The target is a helix-turn-helix domain-containing protein from the Burkholderia cepacia complex.

Target sequence: MVFLAHPEWPLRESVRHLKKTMRLTSAEMAKLAGVSTKTIQDIEQGRSDGTVQTMNRIFGMLGLKLGVVRQNG

Starting nanobody, numbered sequentially along the chain: QVQLVESGGGLVQPGRSLRLSCAASGYTSSFNLMAWYRQAPGKQRELVASITSGGNTVYADSVKGRFTISRDNGKNTVYLQMNSLKPEDTAVYYCNVGLGEYWGQGTQVTVSS

Modelled complex:
Amino acid sequence: MVFLAHPEWPLRESVRHLKKTMRLTSAEMAKLAGVSTKTIQDIEQGRSDGTVQTMNRIFGMLGLKLGVVRQNG
Amino acid sequence: QVQLVESGGGLVQPGRSLRLSCAASGYTSSFNLMAWYRQAPGKQRELVASITSGGNTVYADSVKGRFTISRDNGKNTVYLQMNSLKPEDTAVYYCNVGLGEYWGQGTQVTVSS
Repeated sequence: MVFLAHPEWPLRESVRHLKKTMRLTSAEMAKLAGVSTKTIQDIEQGRSDGTVQTMNRIFGMLGLKLGVVRQNG
Repeated sequence: QVQLVESGGGLVQPGRSLRLSCAASGYTSSFNLMAWYRQAPGKQRELVASITSGGNTVYADSVKGRFTISRDNGKNTVYLQMNSLKPEDTAVYYCNVGLGEYWGQGTQVTVSS
């Protein structure tokens, strides 16, 4: 998973990469994540940052979730 | 490491059924998304079906109503029940987990009279 090697990417970029890698349409990713198609499209296009719950649903498909990490110097 | 073992492919007549299985091993954590893809000669690989651990599913339009994806979360195993098989379903079927990083070797399904 390339986006795991790039924690500096905005989450919308990680969502785009996930969708492209799995060869999913926005509608298919939405159904799998349990969100609306518009939600996926808005995130991909930068119109929305998405909620933490939405991002957890998307990345939860891979067993991932958002969390708080210590900022390193 | 993740290992994927596909089984259940074969040669069948049109209208018959096959059940594909894919067992994933190498990690104790569950893969939330498991999928079947297929690739026919001269065509690009395409999604056939996918399923989340919560039971959300997606099917390609060409297989809706005929194929059913299911999983056994306790065994990290995904199944594809393929009913009413047609010659156009002929392809190598691949199991996929982990965002396309882990693929099985593929199992051939041939539908011919």

All structures and effects described here are computed, and none has been confirmed by experiment.

## Variant 1: L33E and L99K

The L33E/L99K variant is thought to leave the nanobody less able to bind. In the parent sequence, L33 in CDR1 rests against target M22, L32 and M61 and shares a backbone hydrogen bond with M61, while L99 in CDR3 meets target M1, F3, L18 and L62. The variant cannot be placed reliably. Putting charges against these hydrophobic surfaces is probably costly, though either substitution could be responsible.

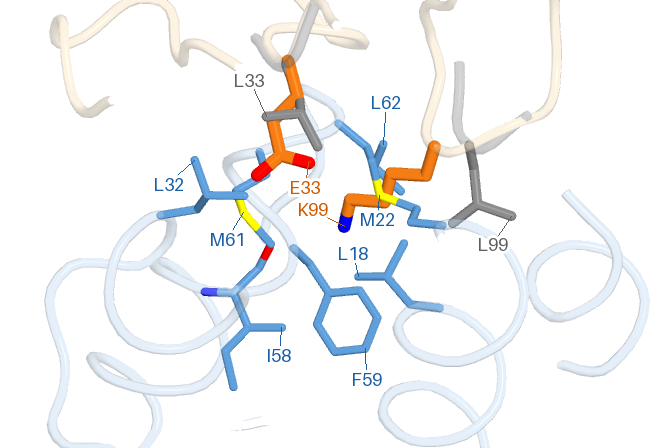
L33E and L99K laid onto the parent pose near target L18, M22, L32, M61 and L62, with old side chains gray, new ones orange and target residues blue. These views use one predicted model apiece and draw its polar contacts as dashes; the text goes by what most predictions agree on, which may be fewer bonds.

## Variant 2: T57S and G98V

What T57S and G98V do to predicted binding is strengthen it. Position 57 in CDR2 keeps its backbone hydrogen bond to target K31. In CDR3, G98 only grazed target L62, whereas valine packs against M1, M22 and L62, although binder E101 no longer packs against M1. The added hydrophobic contact is a plausible explanation, but the substitutions were not separated. Both enter the parent sequence.

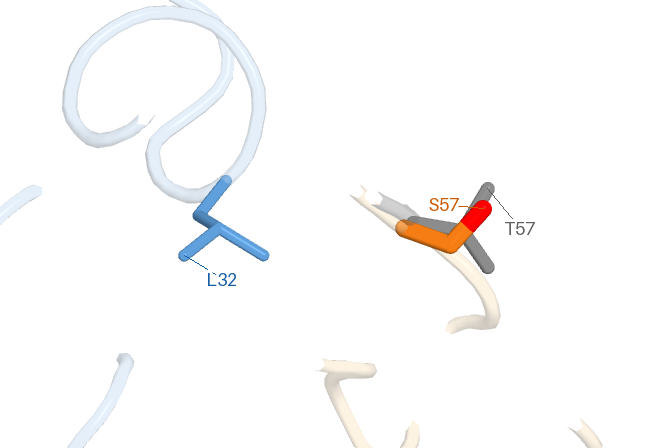
T57S beside target L32.

## Variant 3: L99V

Carrying L99V, the binder is predicted to bind about as well as its parent. L99 now only brushes target M1 and L62, and valine settles against L18, T21, M22 and L62. These extra contacts bring no clear gain, so leucine stays.

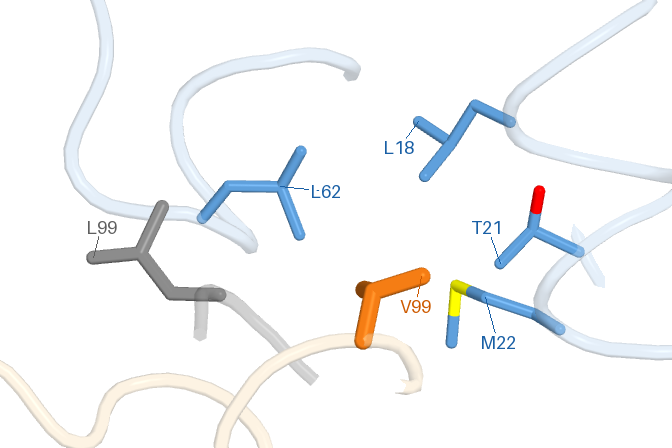
L99V with target L18, T21, M22 and L62, the parent laid onto the new pose.

## Variant 4: V58R and V98I

With V58R and V98I, modelled binding worsens sharply. V58 in CDR2 had lain against target E28, K31 and L32, and V98 against M1, M22 and L62, but no dependable pose remains. Arginine might in principle pair with E28, yet it also brings bulk and positive charge next to K31. Isoleucine could equally be crowding its site.

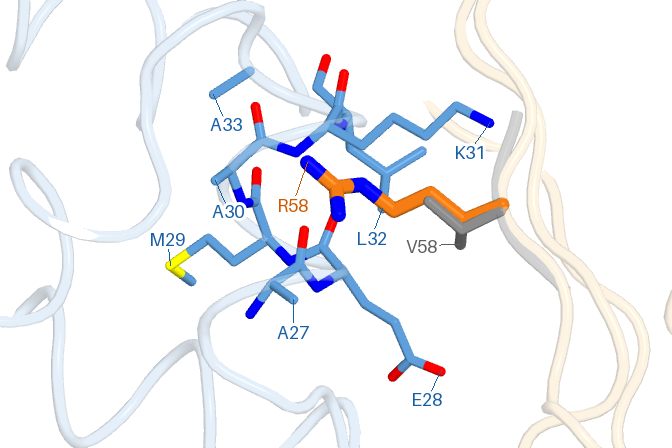
V58R laid onto the parent pose near target E28, K31 and L32.

## Variant 5: S50V

The S50V variant is expected to be about as able to bind as the parent. S50 in CDR2 touches target L32, and valine adds M22. Binder N32 picks up target L62 and G63, while binder L33 trades target L32 for L62. The packing seems redistributed without net benefit, and serine is retained.

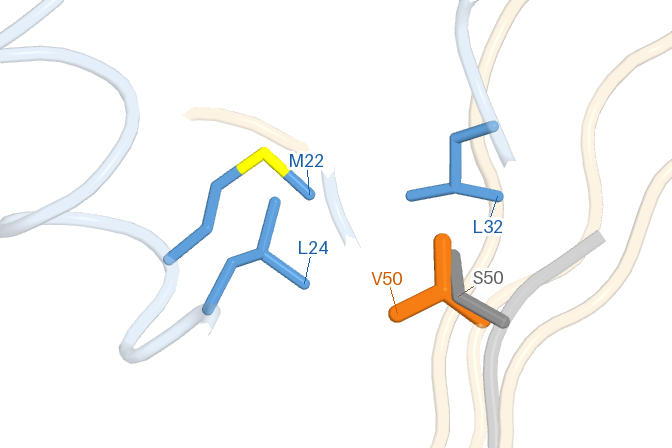
S50V with target M22, L24 and L32.

## Variant 6: N56Y and V98Y

The computed effect of N56Y and V98Y is to weaken binding greatly. N56 in CDR2 had packed against target L32 and hydrogen-bonded to its backbone, and V98 had sat among target M1, M22 and L62. With two tyrosines there is no credible placement, perhaps because one or both rings are too large.

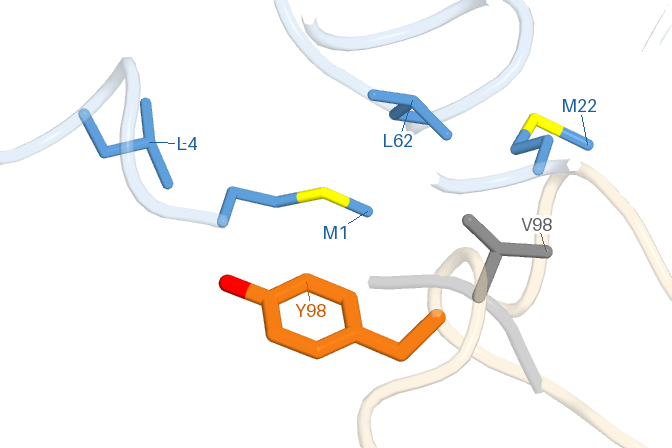
V98Y laid onto the parent pose near target M1, L4, M22 and L62.

## Variant 7: L33R and V98I

Carrying L33R and V98I, the binder is severely impaired in predicted binding, and its pose is uncertain. Arginine puts a charge where leucine met target M22, L32 and M61, which looks unfavorable. However, V98I also appeared in variant 4, so an extra carbon against target M1, M22 and L62 is suspect too.

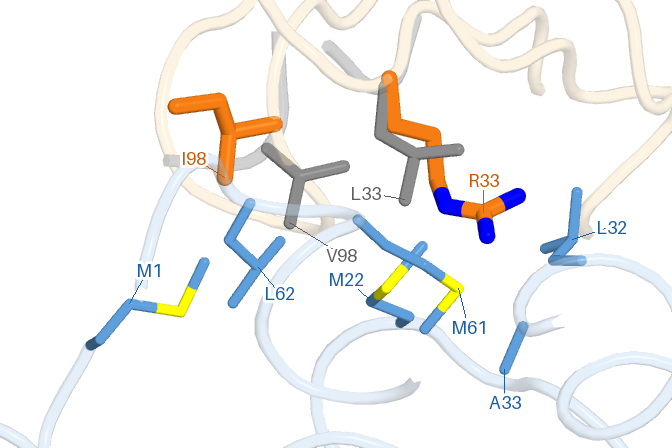
L33R and V98I laid onto the parent pose near target M1, M22, L32, M61 and L62.

## Variant 8: L33P and E101D

For L33P with E101D, the prediction is that binding worsens. Proline touches only target L62, giving up leucine's packing, and it has no amide hydrogen to donate, consistent with the lost backbone bond to M61. In CDR3, the shorter aspartate loses glutamate's faint contact with target M1 and T21. Hydrogen bonds from binder N32, R45 and S57 to target G60, R23 and K31, respectively, also disappear, suggesting a wider loosening.

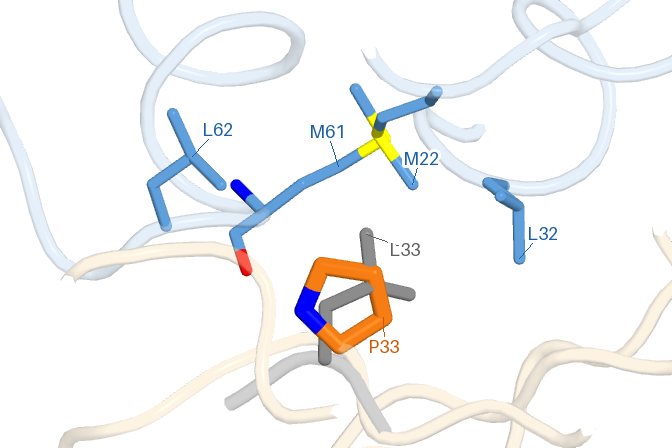
L33P with target M22, L32, M61 and L62.

## Variant 9: S50N and Y59I

The S50N/Y59I variant is thought to be less able to bind. Asparagine still touches target L32, and isoleucine loses the marginal contact that Y59 in CDR2 made with target E28. These small local differences explain little. More telling, perhaps, binder L33 stops packing against target M61, and framework R45 loses its backbone bond to target R23.

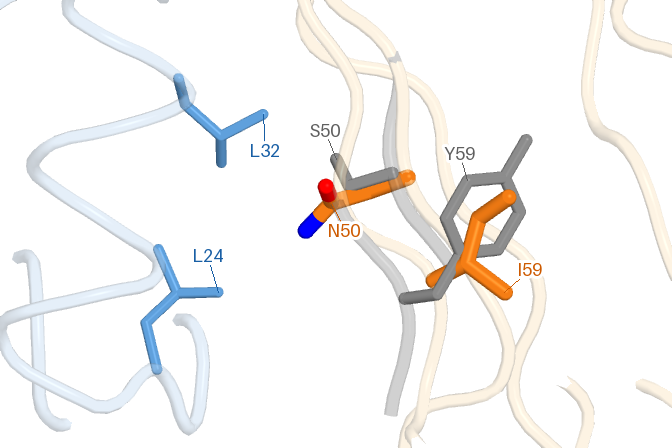
S50N and Y59I with target L24 and L32.

## Variant 10: L33W

What L33W does in the model is weaken binding. Tryptophan keeps target M22 and M61, including the backbone bond, and reaches L62, but both it and binder S50 lose target L32. New contacts from binder L99 to target T21 and from binder E101 to the backbone of target M1 do not compensate. This single substitution suggests that position 33 needs the right shape as well as hydrophobicity.

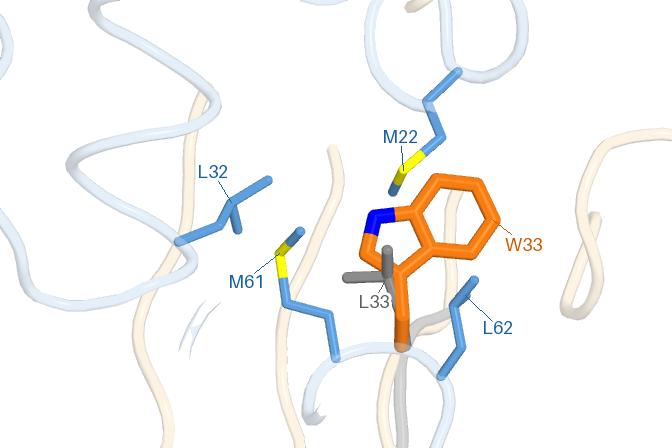
L33W with target M22, L32, M61 and L62.

## Variant 11: S57A and L99V

Carrying S57A and L99V, the binder is essentially unchanged in predicted binding. V99 again gains packing against target L18, T21, M22 and L62. A57 preserves the bond to target K31, which uses the binder's backbone. Since L99V alone was neutral, the serine hydroxyl appears dispensable. The parent sequence stands.

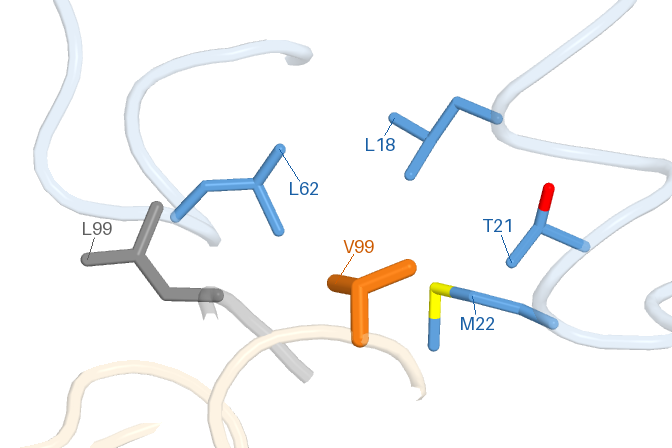
L99V with target L18, T21, M22 and L62, the parent laid onto this variant's pose.

## Variant 12: N56S

With N56S, modelled binding holds. Serine gives up asparagine's packing and hydrogen bond with target L32 and bonds to the backbone of K31 instead, while binder E101 gains a bond to the backbone of target M1. Either small polar side chain seems able to serve here, and asparagine stays.

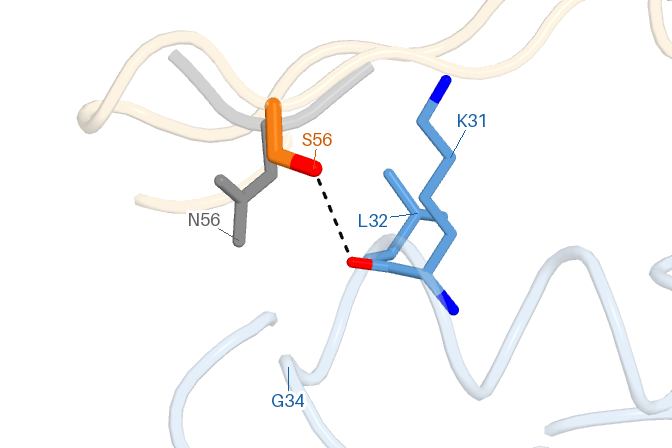
N56S with target K31, L32 and G34.

## Variant 13: L33Y and L99I

The L33Y/L99I variant is expected to be less able to bind. I99 packs against target M22 and L62, but Y33 retains only packing with M61, losing M22, L32 and the backbone bond. Framework Y37 also loses its hydrogen bond to target M22, and binder S50 its contact with target L32. The resemblance to L33W points toward the ring at 33, without excluding I99.

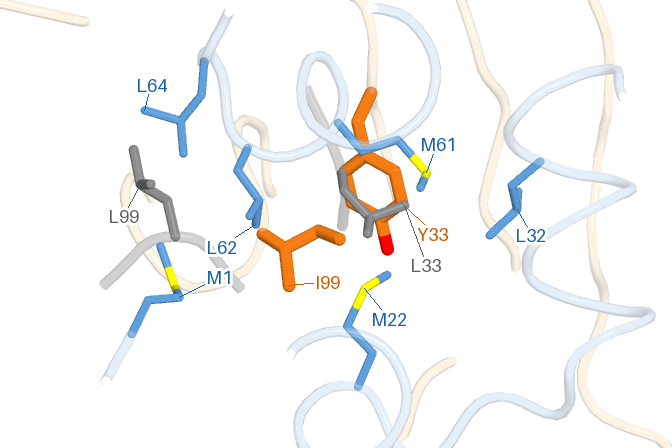
L33Y and L99I with target M1, M22, L32, M61 and L62.

## Variant 14: S57K and V58T

The predicted effect of S57K and V58T is weaker binding. K57 keeps the backbone bond to target K31, while T58 holds E28 and L32 but no longer packs against K31. A hydroxyl may suit that surface less than valine's methyl, or the new lysine may be repelled by K31.

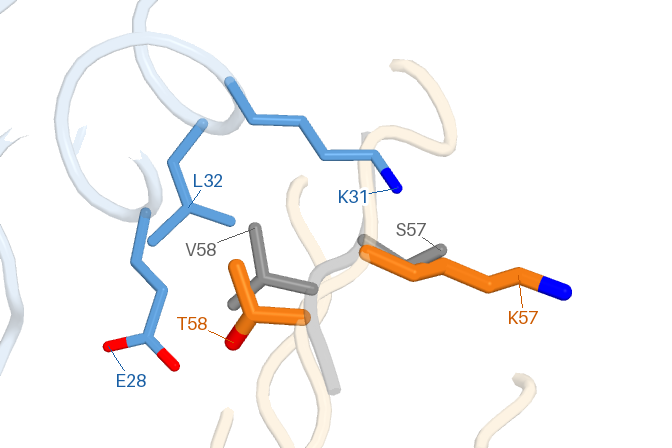
S57K and V58T with target E28, K31 and L32.

## Variant 15: N32S and L99K

Carrying N32S and L99K, the binder is impaired in computed binding. Binder N32 in CDR1 had bonded to the backbone of target G60 and packed against M61, which serine scarcely reaches. K99 makes no consistent contact where leucine brushed target M1 and L62, and binder L33 loses its packing on M61. The looser hold around M61 may account for the decline.

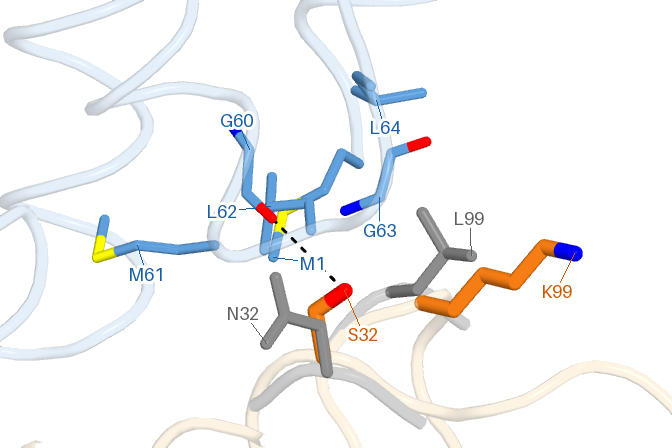
N32S and L99K with target M1, G60, M61, L62 and L64.

## Variant 16: N56F and L99N

For N56F with L99N, predicted binding falls steeply, and no convincing pose emerges. Phenylalanine cannot make asparagine's side-chain hydrogen bond to the backbone of target L32, and N99 brings a polar amide toward hydrophobic target M1 and L62. Either mismatch could contribute.

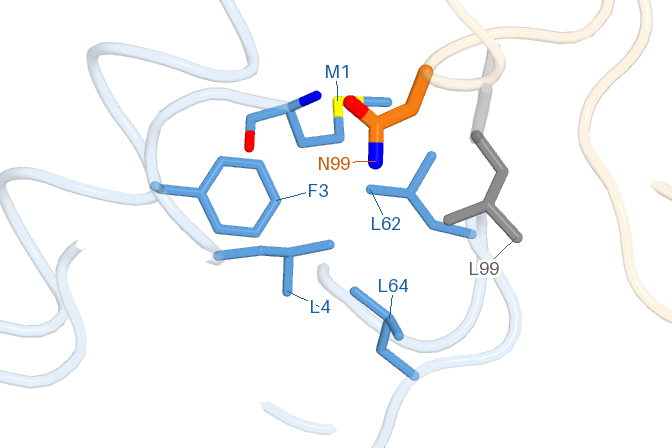
L99N laid onto the parent pose near target M1, F3, L4, L62 and L64.

## Variant 17: T52F and S57P

The T52F/S57P variant is thought to be far less able to bind. T52 in CDR2 had packed against target L32, and the backbone of S57 had bonded to target K31. The binder now has no reliable placement. The ring may crowd L32, or proline may distort the CDR2 backbone.

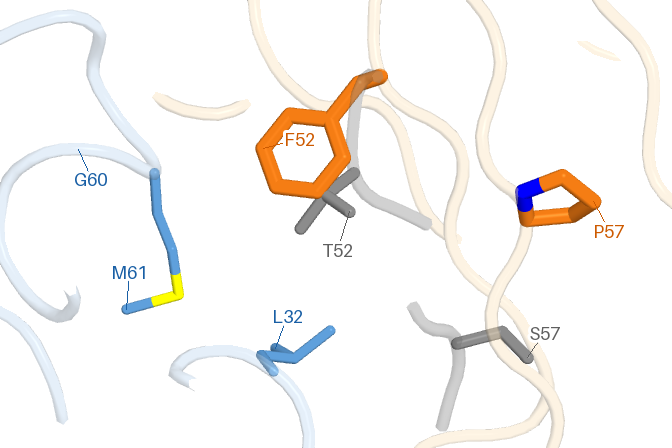
T52F and S57P with target L32, G60 and M61.

## Variant 18: V58A

What V58A does to modelled binding is strengthen it. Alanine keeps all of valine's partners, target E28, K31 and L32. Binder N32 loses its bond to target G60 but gains packing against L62 and G63, and binder L33 gains target L62. The smaller side chain may let the nanobody seat better, though S50V produced similar gains in contact without benefit. V58A joins the parent sequence.

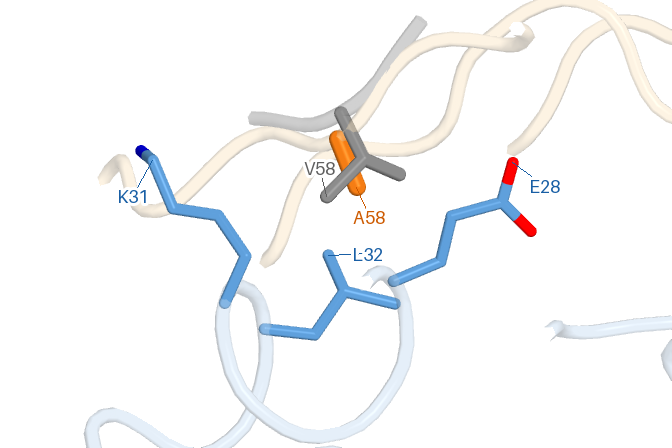
V58A with target E28, K31 and L32.

## Variant 19: S29F and Y59N

Carrying S29F and Y59N, the binder is improved in predicted binding. Local contacts do not explain this, since position 29 in CDR1 has no persistent target contact before or after, and position 59 only skims target E28. Elsewhere, binder F31 and L33 gain backbone bonds to target G63 and M61, respectively, and binder L99 packs against target L62. Binder N32 loses target L62 and G63, and binder S57 loses its bond to target K31. An indirect adjustment of the loops seems likely, and both substitutions are kept.

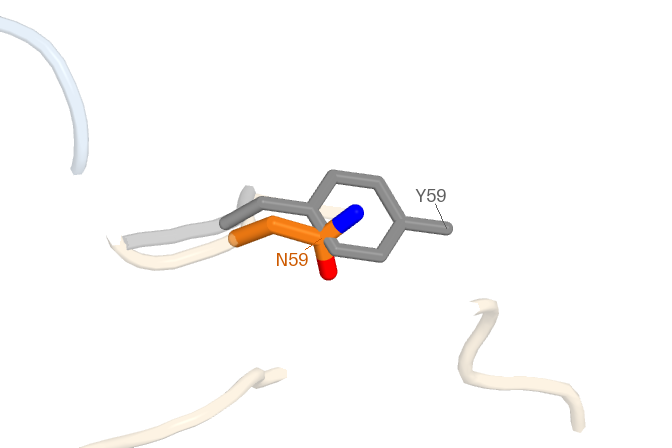
Y59N, with no target residue close enough to be drawn.

## What the target wants

The best design carries S29F, T57S, V58A, Y59N and G98V. It is predicted to bind far better than the starting nanobody, with moderate confidence in the modelled interface.

Final sequence: QVQLVESGGGLVQPGRSLRLSCAASGYTFSFNLMAWYRQAPGKQRELVASITSGGNSANADSVKGRFTISRDNGKNTVYLQMNSLKPEDTAVYYCNVVLGEYWGQGTQVTVSS

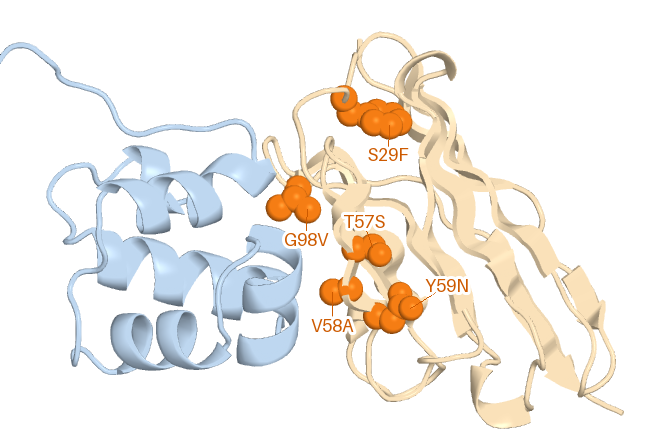
The final complex, with the target pale blue, the binder pale orange and the substituted side chains as orange spheres.

The predictions favor closely fitting aliphatic side chains against target M1, M22, L32, M61 and L62. Binder L33 is central, and every variant replacing it fared worse. Valine suits binder position 98, and leucine or valine suits 99. Along the target helix bearing E28, K31 and L32, small binder residues are favored: serine or valine at 50, threonine at 52, asparagine or serine at 56, serine or alanine at 57, and alanine at 58.

The modelled hydrogen bonds mostly engage the target's backbone, with binder F31 bonding to G63, L33 to M61, Y37 to M22, N56 to L32 and E101 to M1. Framework Q44 and L47 add contacts with target R23 and L24, respectively.

The predictions argue against charged or strongly polar side chains at binder positions 33 and 99, aromatic rings at 33, 52 and 56, proline at 33 and 57, long basic residues at 57 and 58, and anything larger than valine at 98. Of these, only tryptophan at 33 was tested alone, so the rest remain inferences from paired substitutions.